# Shaping a helical minibinder against SspI

How can one protein surface complement both exposed hydrocarbon and a cluster of negative charges? That is the problem posed by this site on SspI, a small acid-soluble spore protein from the Terrabacteria group, where nonpolar and acidic side chains share a largely helical face.

Target sequence: MDISIREHIINNFKEDSEESIYDAIDESVKNGEEVTLPGLGVFMSIIWENSNDEDKEKLVKCLKEAL

Starting binder, 94 residues: MAREILEAFERLLAGGLSHEEGERTWSEWVDKLKRLVEEDPEEAIRTAQEAEARLAKADYDAMSDRHQRRRLLRLKVALIYLIHVAKEKIRAAQ

Here is the predicted structure of the unmutated complex.
């Protein structure tokens, strides 16, 4: 069975430390590349689906202020 | 083209590249793998999955060279994306 990009990312990062995940995000943002940016979208979707309403509101407020 | 992609990947994996050498090797790797995705997406998947398997052996937390760790994590994210681009091309050709 073919797995989704979401499942693929989960499988590859589930054993990674917070420091490694931080570096993956920071590097993807810093370079802004076609090949790494879609992974950020998946990371954000995972964070969103596992956040309570208070944390979601914090994320949206932070994003809105930067826009 | 698969052999050249894995050779460039191994240079990135081995470490010891200057920033300039690392960026040049990265660009070579990306350009070649993107071209293979267009020309032979099934071979691109096999090539990228081989690179993934080699990356899976890395202990990122034990790496003292933070620039090298970031380079390998950059590869890890890019490999996942390019595999799924190749899969979409195969599906679209059905």
């Amino acid at each position: 069975m073919d797995i989704s990009i979401r499942e693929h990312i989960i499988n590859n990062f589930k054993e990674d430390s917070e420091e490694s995940i931080y570096d993956a995000i920071d590097e993807s943002v810093k370079n802004g590349e076609e090949v790494t940016l879609p992974g950020l979208g998946v990371f954000m979707s995972i964070i969103w689906e596992n956040s309570n309403d208070e944390d979601k509101e914090k994320l949206v407020k932070c994003l809105k202020e930067a826009l | 083209m698969a052999r050249e992609i894995l050779e460039a990947f191994e240079r990135l994996l081995a470490g010891g590249l200057s920033h300039e050498e690392g960026e040049r090797t990265w660009s070579e790797w990306v350009d070649k793998l993107k071209r293979l995705v267009e020309e032979d997406p099934e071979e691109a998947i096999r090539t990228a999955q081989e690179a993934e398997a080699r990356l899976a052996k890395a202990d990122y937390d034990a790496m003292s060279d933070r620039h090298q760790r970031r380079r390998l994590l950059r590869l890890k994210v890019a490999l996942i994306y390019l595999i799924h681009v190749a899969k979409e091309k195969i599906r679209a050709a059905q």

All structures and binding effects here are computed estimates that experiments would have to confirm. Each round swaps binder residues in the best design so far, called the baseline, which changes only when a variant improves on it.

## Round 1: phenylalanine in place of Lys76

What does this helix 4 swap do to binding?

Result: It impairs predicted binding. Lysine lies against the target's Asn12 and Phe13, hydrogen-bonds to the Asn12 backbone and forms a salt bridge with Asp16. Phenylalanine can make neither polar link, which may explain why the variant has no reliable pose.

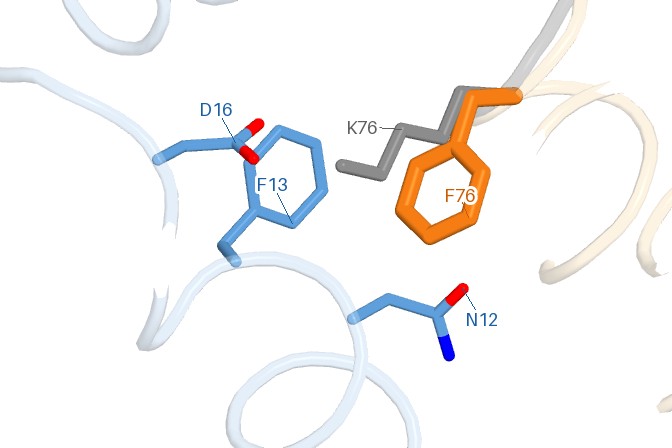
Phenylalanine (orange) in place of Lys76 (gray), overlaid on the earlier pose, with target Asn12, Phe13 and Asp16 (blue). These views use one predicted model apiece and draw its polar contacts as dashes; the text follows the consensus of the predictions, so the two can differ.

## Round 2: valine in place of Lys87

Does this helix 4 swap make a stronger binder?

Result: Yes, far stronger in the prediction. Lysine only grazes the target's Asp2 and Ile3, whereas valine rests against its Met1, a plausible nonpolar match. Binder Glu52 also gains a hydrogen bond to target Asn12, although links to target Glu33 are lost. Val87 joins the baseline.

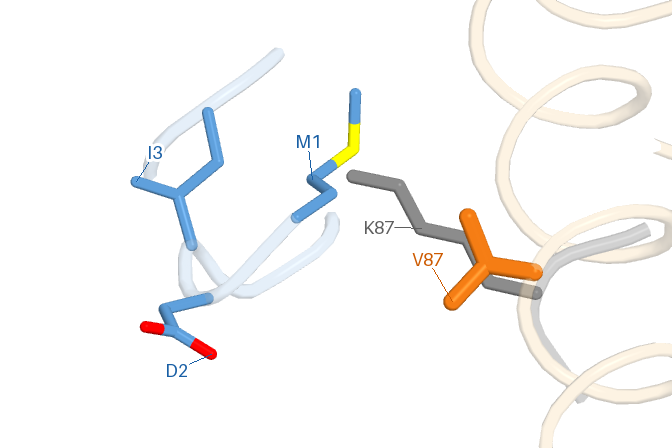
Valine in place of Lys87, with target Met1, Asp2 and Ile3.

## Round 3: glutamate in place of Arg35

How does binding shift, if at all, with this charge reversal in helix 2?

Result: Predicted binding hardly shifts. Neither side chain keeps contact with the target, so the charge here probably matters little.

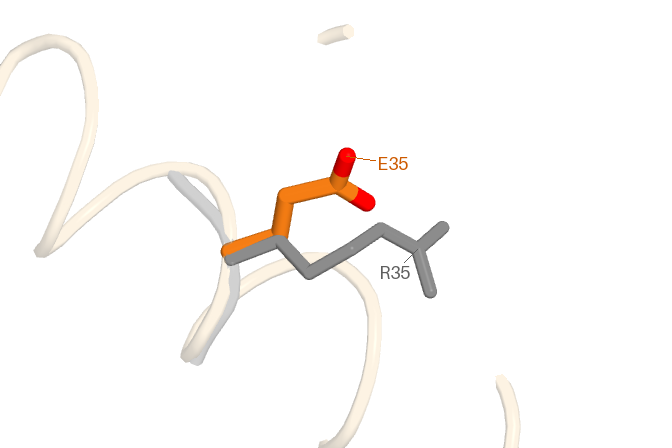
Glutamate in place of Arg35, with no target residue nearby.

## Round 4: aspartate in place of Leu82, phenylalanine in place of His84

What do these helix 4 swaps do to binding?

Result: They impair modelled binding. Aspartate gives up leucine's nonpolar contact with target Val35. Phenylalanine retains target Ile5 but loses histidine's contacts with Ser4 and His8, including a hydrogen bond. Either swap could be responsible.

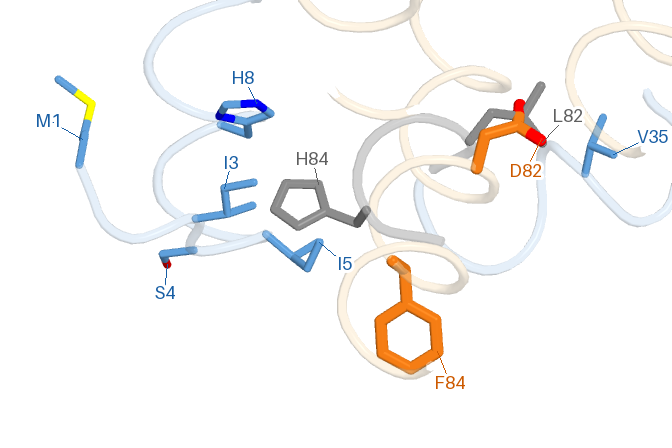
Aspartate in place of Leu82 and phenylalanine in place of His84, with target Ser4, Ile5, His8 and Val35.

## Round 5: leucine in place of Ile80, glutamate in place of Arg91

Do these helix 4 swaps strengthen the binder?

Result: No, it is predicted to be far weaker. Isoleucine touches target Ile5, His8, Ile9 and Asn12, while the differently branched leucine keeps only His8 and Ile9. Glutamate loses arginine's hydrogen bond to the target's Met1 backbone. The two effects cannot be separated.

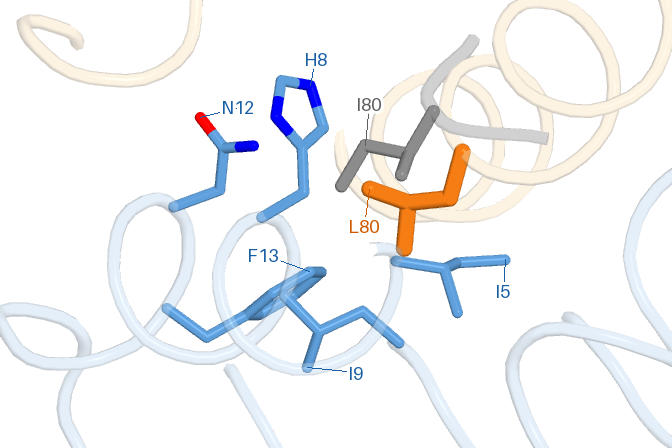
Leucine in place of Ile80, with target Ile5, His8, Ile9 and Asn12.

## Round 6: glutamine in place of Ile80

How does binding shift with an amide at this position?

Result: Computed binding shifts sharply downward, and no dependable pose emerges. A polar amide probably suits the target's nonpolar Ile5 and Ile9 poorly.

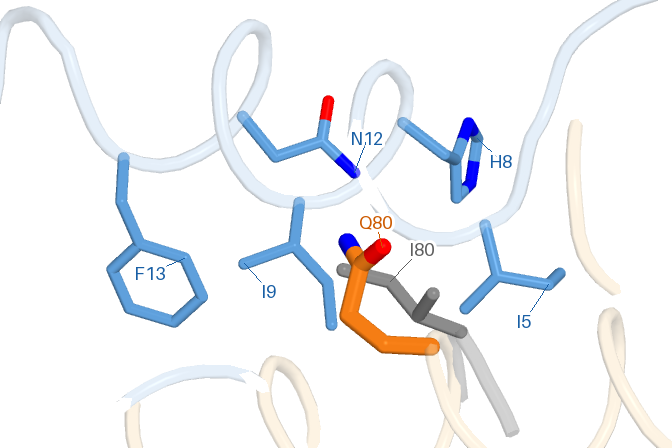
Glutamine in place of Ile80, with target Ile5, His8, Ile9 and Asn12.

## Round 7: phenylalanine in place of Val77

What does a larger side chain in helix 4 do to binding?

Result: It leaves predicted binding about the same. The ring keeps valine's target partners, Phe13 and Thr36, and reaches others including Ile9, Leu40 and Phe43. Contacts with target Glu34 and Val35 disappear elsewhere, perhaps offsetting the gain. Val77 stays.

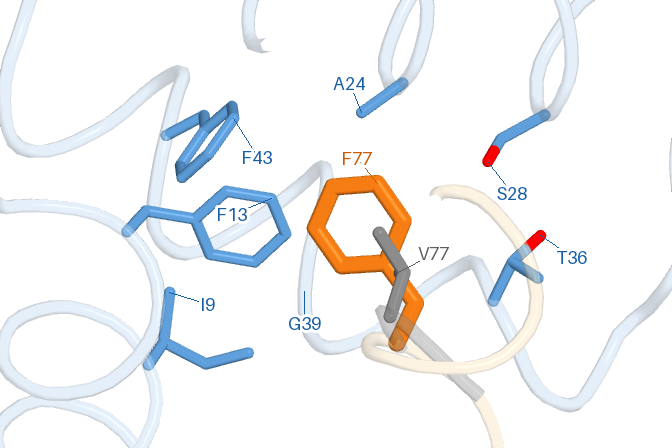
Phenylalanine in place of Val77, with target Ile9, Phe13, Thr36 and Phe43.

## Round 8: isoleucine in place of Thr25, valine in place of Ala58

Do these swaps, in helix 2 and a loop respectively, make a stronger binder?

Result: Yes, stronger as modelled. Neither position holds a steady target contact before or after, so contacts do not explain the gain, and neither swap can be credited alone. Both join the baseline.

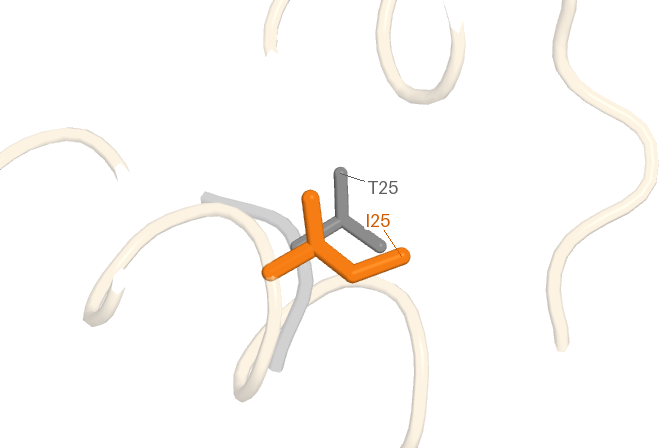
Isoleucine in place of Thr25, with no target residue nearby.

## Round 9: glutamate in place of Gln49

How does binding shift with this added charge in helix 3?

Result: No real shift is predicted. Both side chains merely brush target Met1.

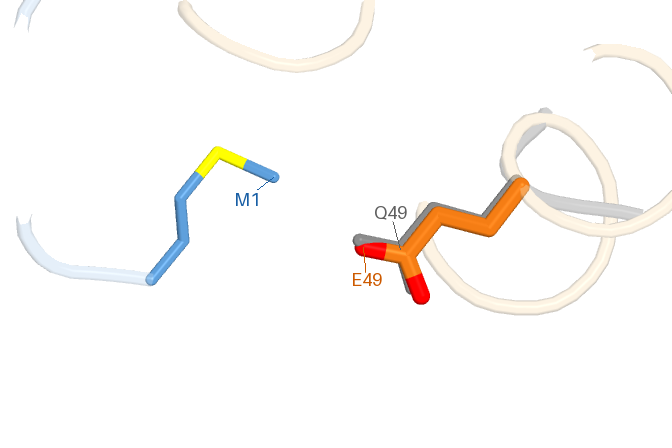
Glutamate in place of Gln49, with target Met1.

## Round 10: leucine in place of Trp29

What does removing this helix 2 ring system do to binding?

Result: It leaves computed binding essentially unchanged. Neither residue steadily engages the target, and a new contact between binder Arg74 and target Ser28 brings no evident benefit.

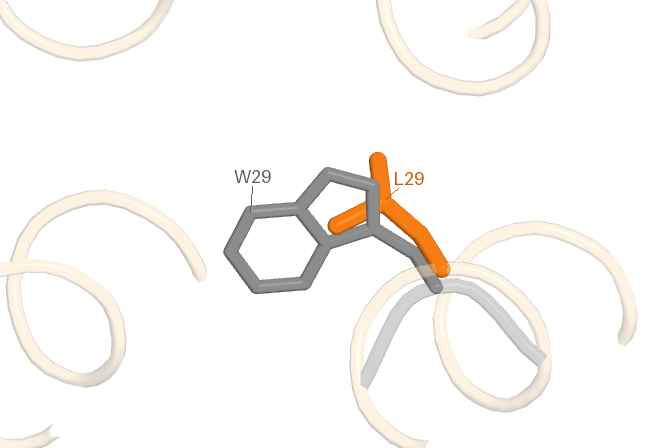
Leucine in place of Trp29, with no target residue nearby.

## Round 11: lysine in place of Arg69

Is this helix 4 variant a stronger binder?

Result: No, it is predicted to be equivalent. Both residues form salt bridges with target Glu19 and Asp23, suggesting that either positive group serves.

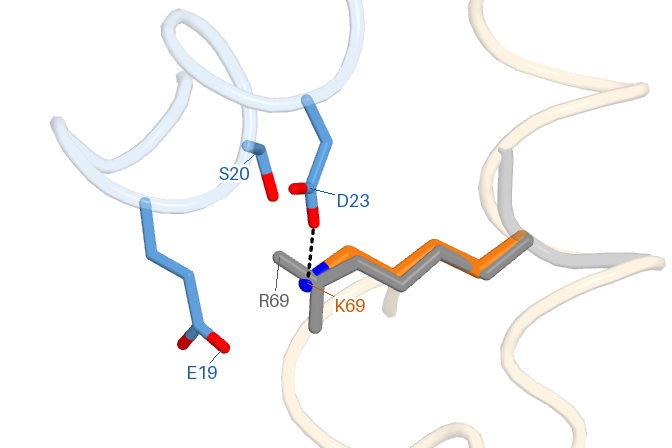
Lysine in place of Arg69, with target Glu19, Ser20 and Asp23.

## Round 12: tyrosine in place of Trp26

How does binding shift with this aromatic exchange in helix 2?

Result: Modelled binding shifts upward. Tryptophan by now only skims target Glu33 and Val35. Tyrosine lies against Glu33 and hydrogen-bonds to it, presumably through its hydroxyl. Binder Arg74 also regains its salt bridge to Glu33 and hydrogen-bonds to target Asn31, so the benefit may come from a small polar network. Tyr26 joins the baseline.

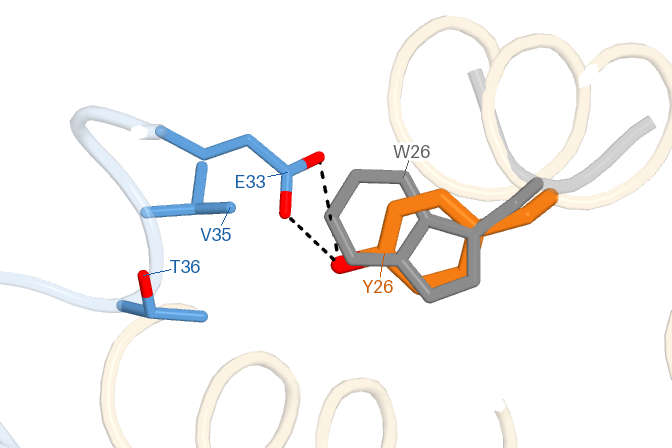
Tyrosine in place of Trp26, with target Glu33, Val35 and Thr36.

## Round 13: histidine in place of Glu52

What does this helix 3 swap do to binding?

Result: It severely impairs predicted binding. Glutamate hydrogen-bonds to target His8 and Asn12, while histidine only touches Asn12. The carboxylate seems better able to accept bonds from both.

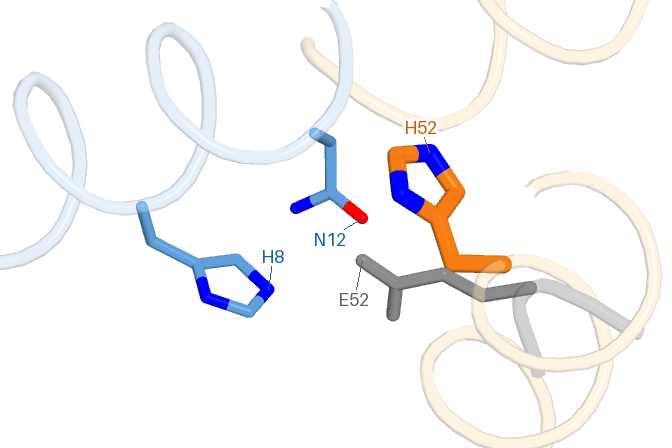
Histidine in place of Glu52, with target His8 and Asn12.

## Round 14: alanine in place of Ile80

Does a smaller side chain here make a stronger binder?

Result: No, far weaker by prediction. Alanine keeps target His8 and Ile9 but loses Asn12, and binder Glu52 no longer packs closely against His8 and Asn12. Together with the leucine and glutamine variants, this suggests that shape matters here as well as nonpolar character.

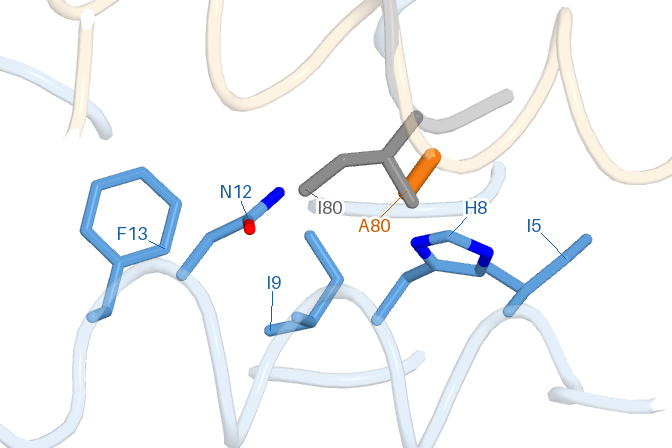
Alanine in place of Ile80, with target His8, Ile9 and Asn12.

## Round 15: glutamine in place of Asp61, phenylalanine in place of Tyr81

How does binding shift with these swaps, in a loop and helix 4 respectively?

Result: Computed binding shifts steeply downward. Glutamine removes a like-charge pairing with target Glu19, but of aspartate's hydrogen bonds to target Ser17 and Ser20 it keeps only the first. Phenylalanine preserves tyrosine's contacts with target Val35 and Pro38. The lost bond is a plausible cause, though neither swap is tested alone.

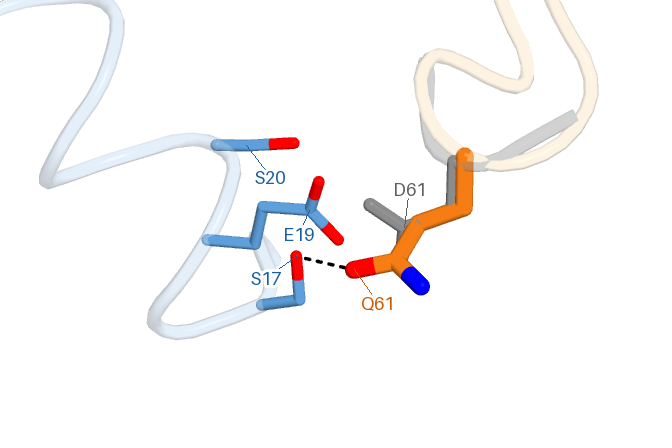
Glutamine in place of Asp61, with target Ser17, Glu19 and Ser20.

## Round 16: glutamine in place of His84

What does this helix 4 swap do to binding?

Result: It greatly impairs modelled binding. Like phenylalanine in round 4, glutamine keeps target Ile5 but loses Ser4 and the hydrogen bond to His8. Histidine probably fits because it combines a flat ring with hydrogen-bonding nitrogens.

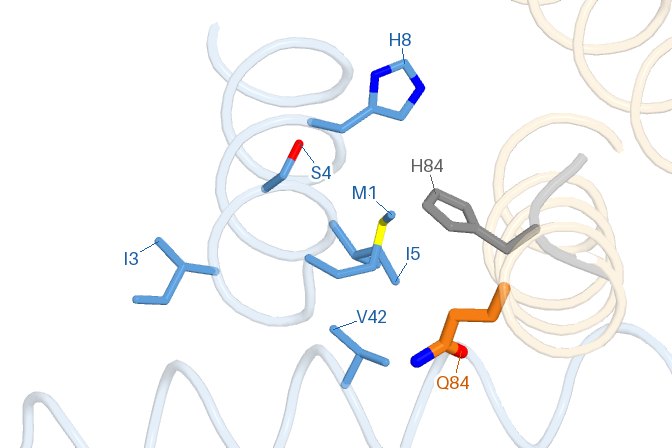
Glutamine in place of His84, with target Ser4, Ile5 and His8.

## Round 17: arginine in place of Tyr26, proline in place of Glu52

Do these swaps in helices 2 and 3 strengthen the binder?

Result: No, it is predicted to be far weaker, with no trustworthy pose. Both replaced residues hydrogen-bond to the target, Tyr26 to Glu33 and Glu52 to His8 and Asn12. Proline may also distort its helix, but the blame cannot be divided.

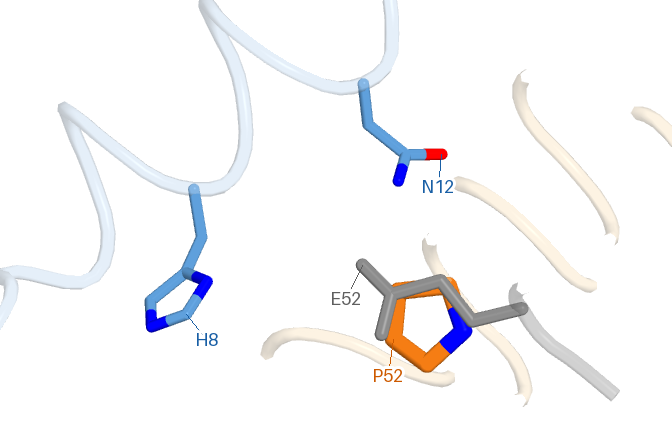
Proline in place of Glu52, with target His8 and Asn12.

## Round 18: methionine in place of Ile83, tryptophan in place of Arg91

How does binding shift with these helix 4 swaps?

Result: Predicted binding barely shifts. Methionine keeps isoleucine's contacts with target Met1 and His8, while tryptophan loses the hydrogen bond to Met1. That bond may be dispensable, which would point toward leucine as the problem in round 5.

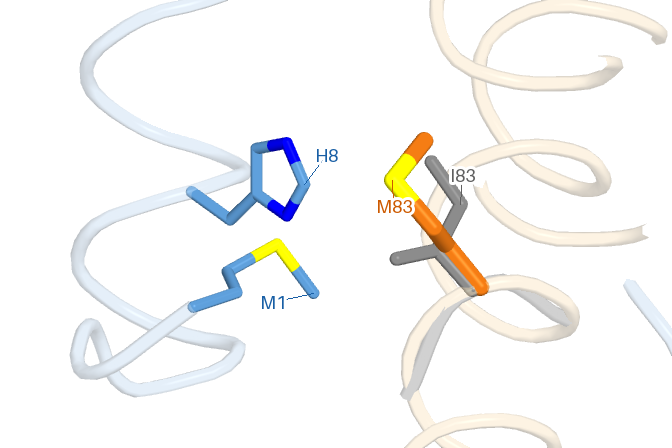
Methionine in place of Ile83, with target Met1 and His8.

## What this target wants

The best design is the round 12 variant, carrying Ile25, Tyr26, Val58 and Val87. It is predicted to bind far better than the start, with a confidently modelled interface.

Final binder: MAREILEAFERLLAGGLSHEEGERIYSEWVDKLKRLVEEDPEEAIRTAQEAEARLAKVDYDAMSDRHQRRRLLRLKVALIYLIHVAVEKIRAAQ

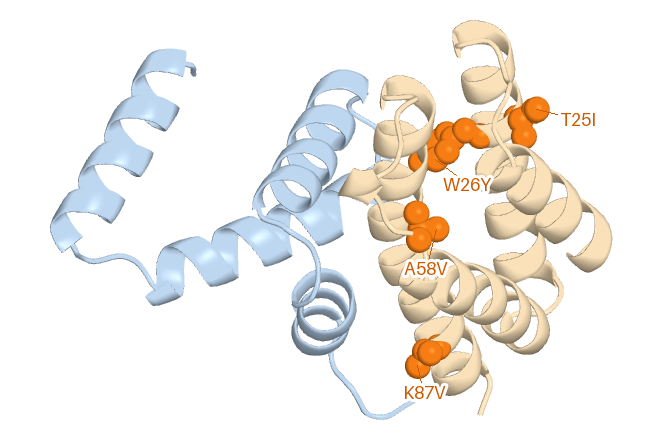
The final complex, with the target pale blue, the binder pale orange and side chains that differ from the start as orange spheres.

The predictions favor an interface carried by the binder's helix 4, with closely fitted side chains along the target's first helix: isoleucine at 80, histidine at 84 and a nonpolar valine at 87 beside target Met1. Around these, they favor Lys76 reaching target Asp16, a positive charge at 69 facing target Glu19 and Asp23, Glu52 bonding to target His8 and Asn12, and Tyr26 joining Arg74 at target Glu33. Binder Asp61, Tyr81 and Leu82 are best kept too, although they are changed only in pairs of swaps.

The predictions discourage shrinking position 80 or making it polar, and replacing Glu52, Lys76 or His84 with side chains that give up their polar links. Extra bulk at 77 adds contacts without improving predicted binding.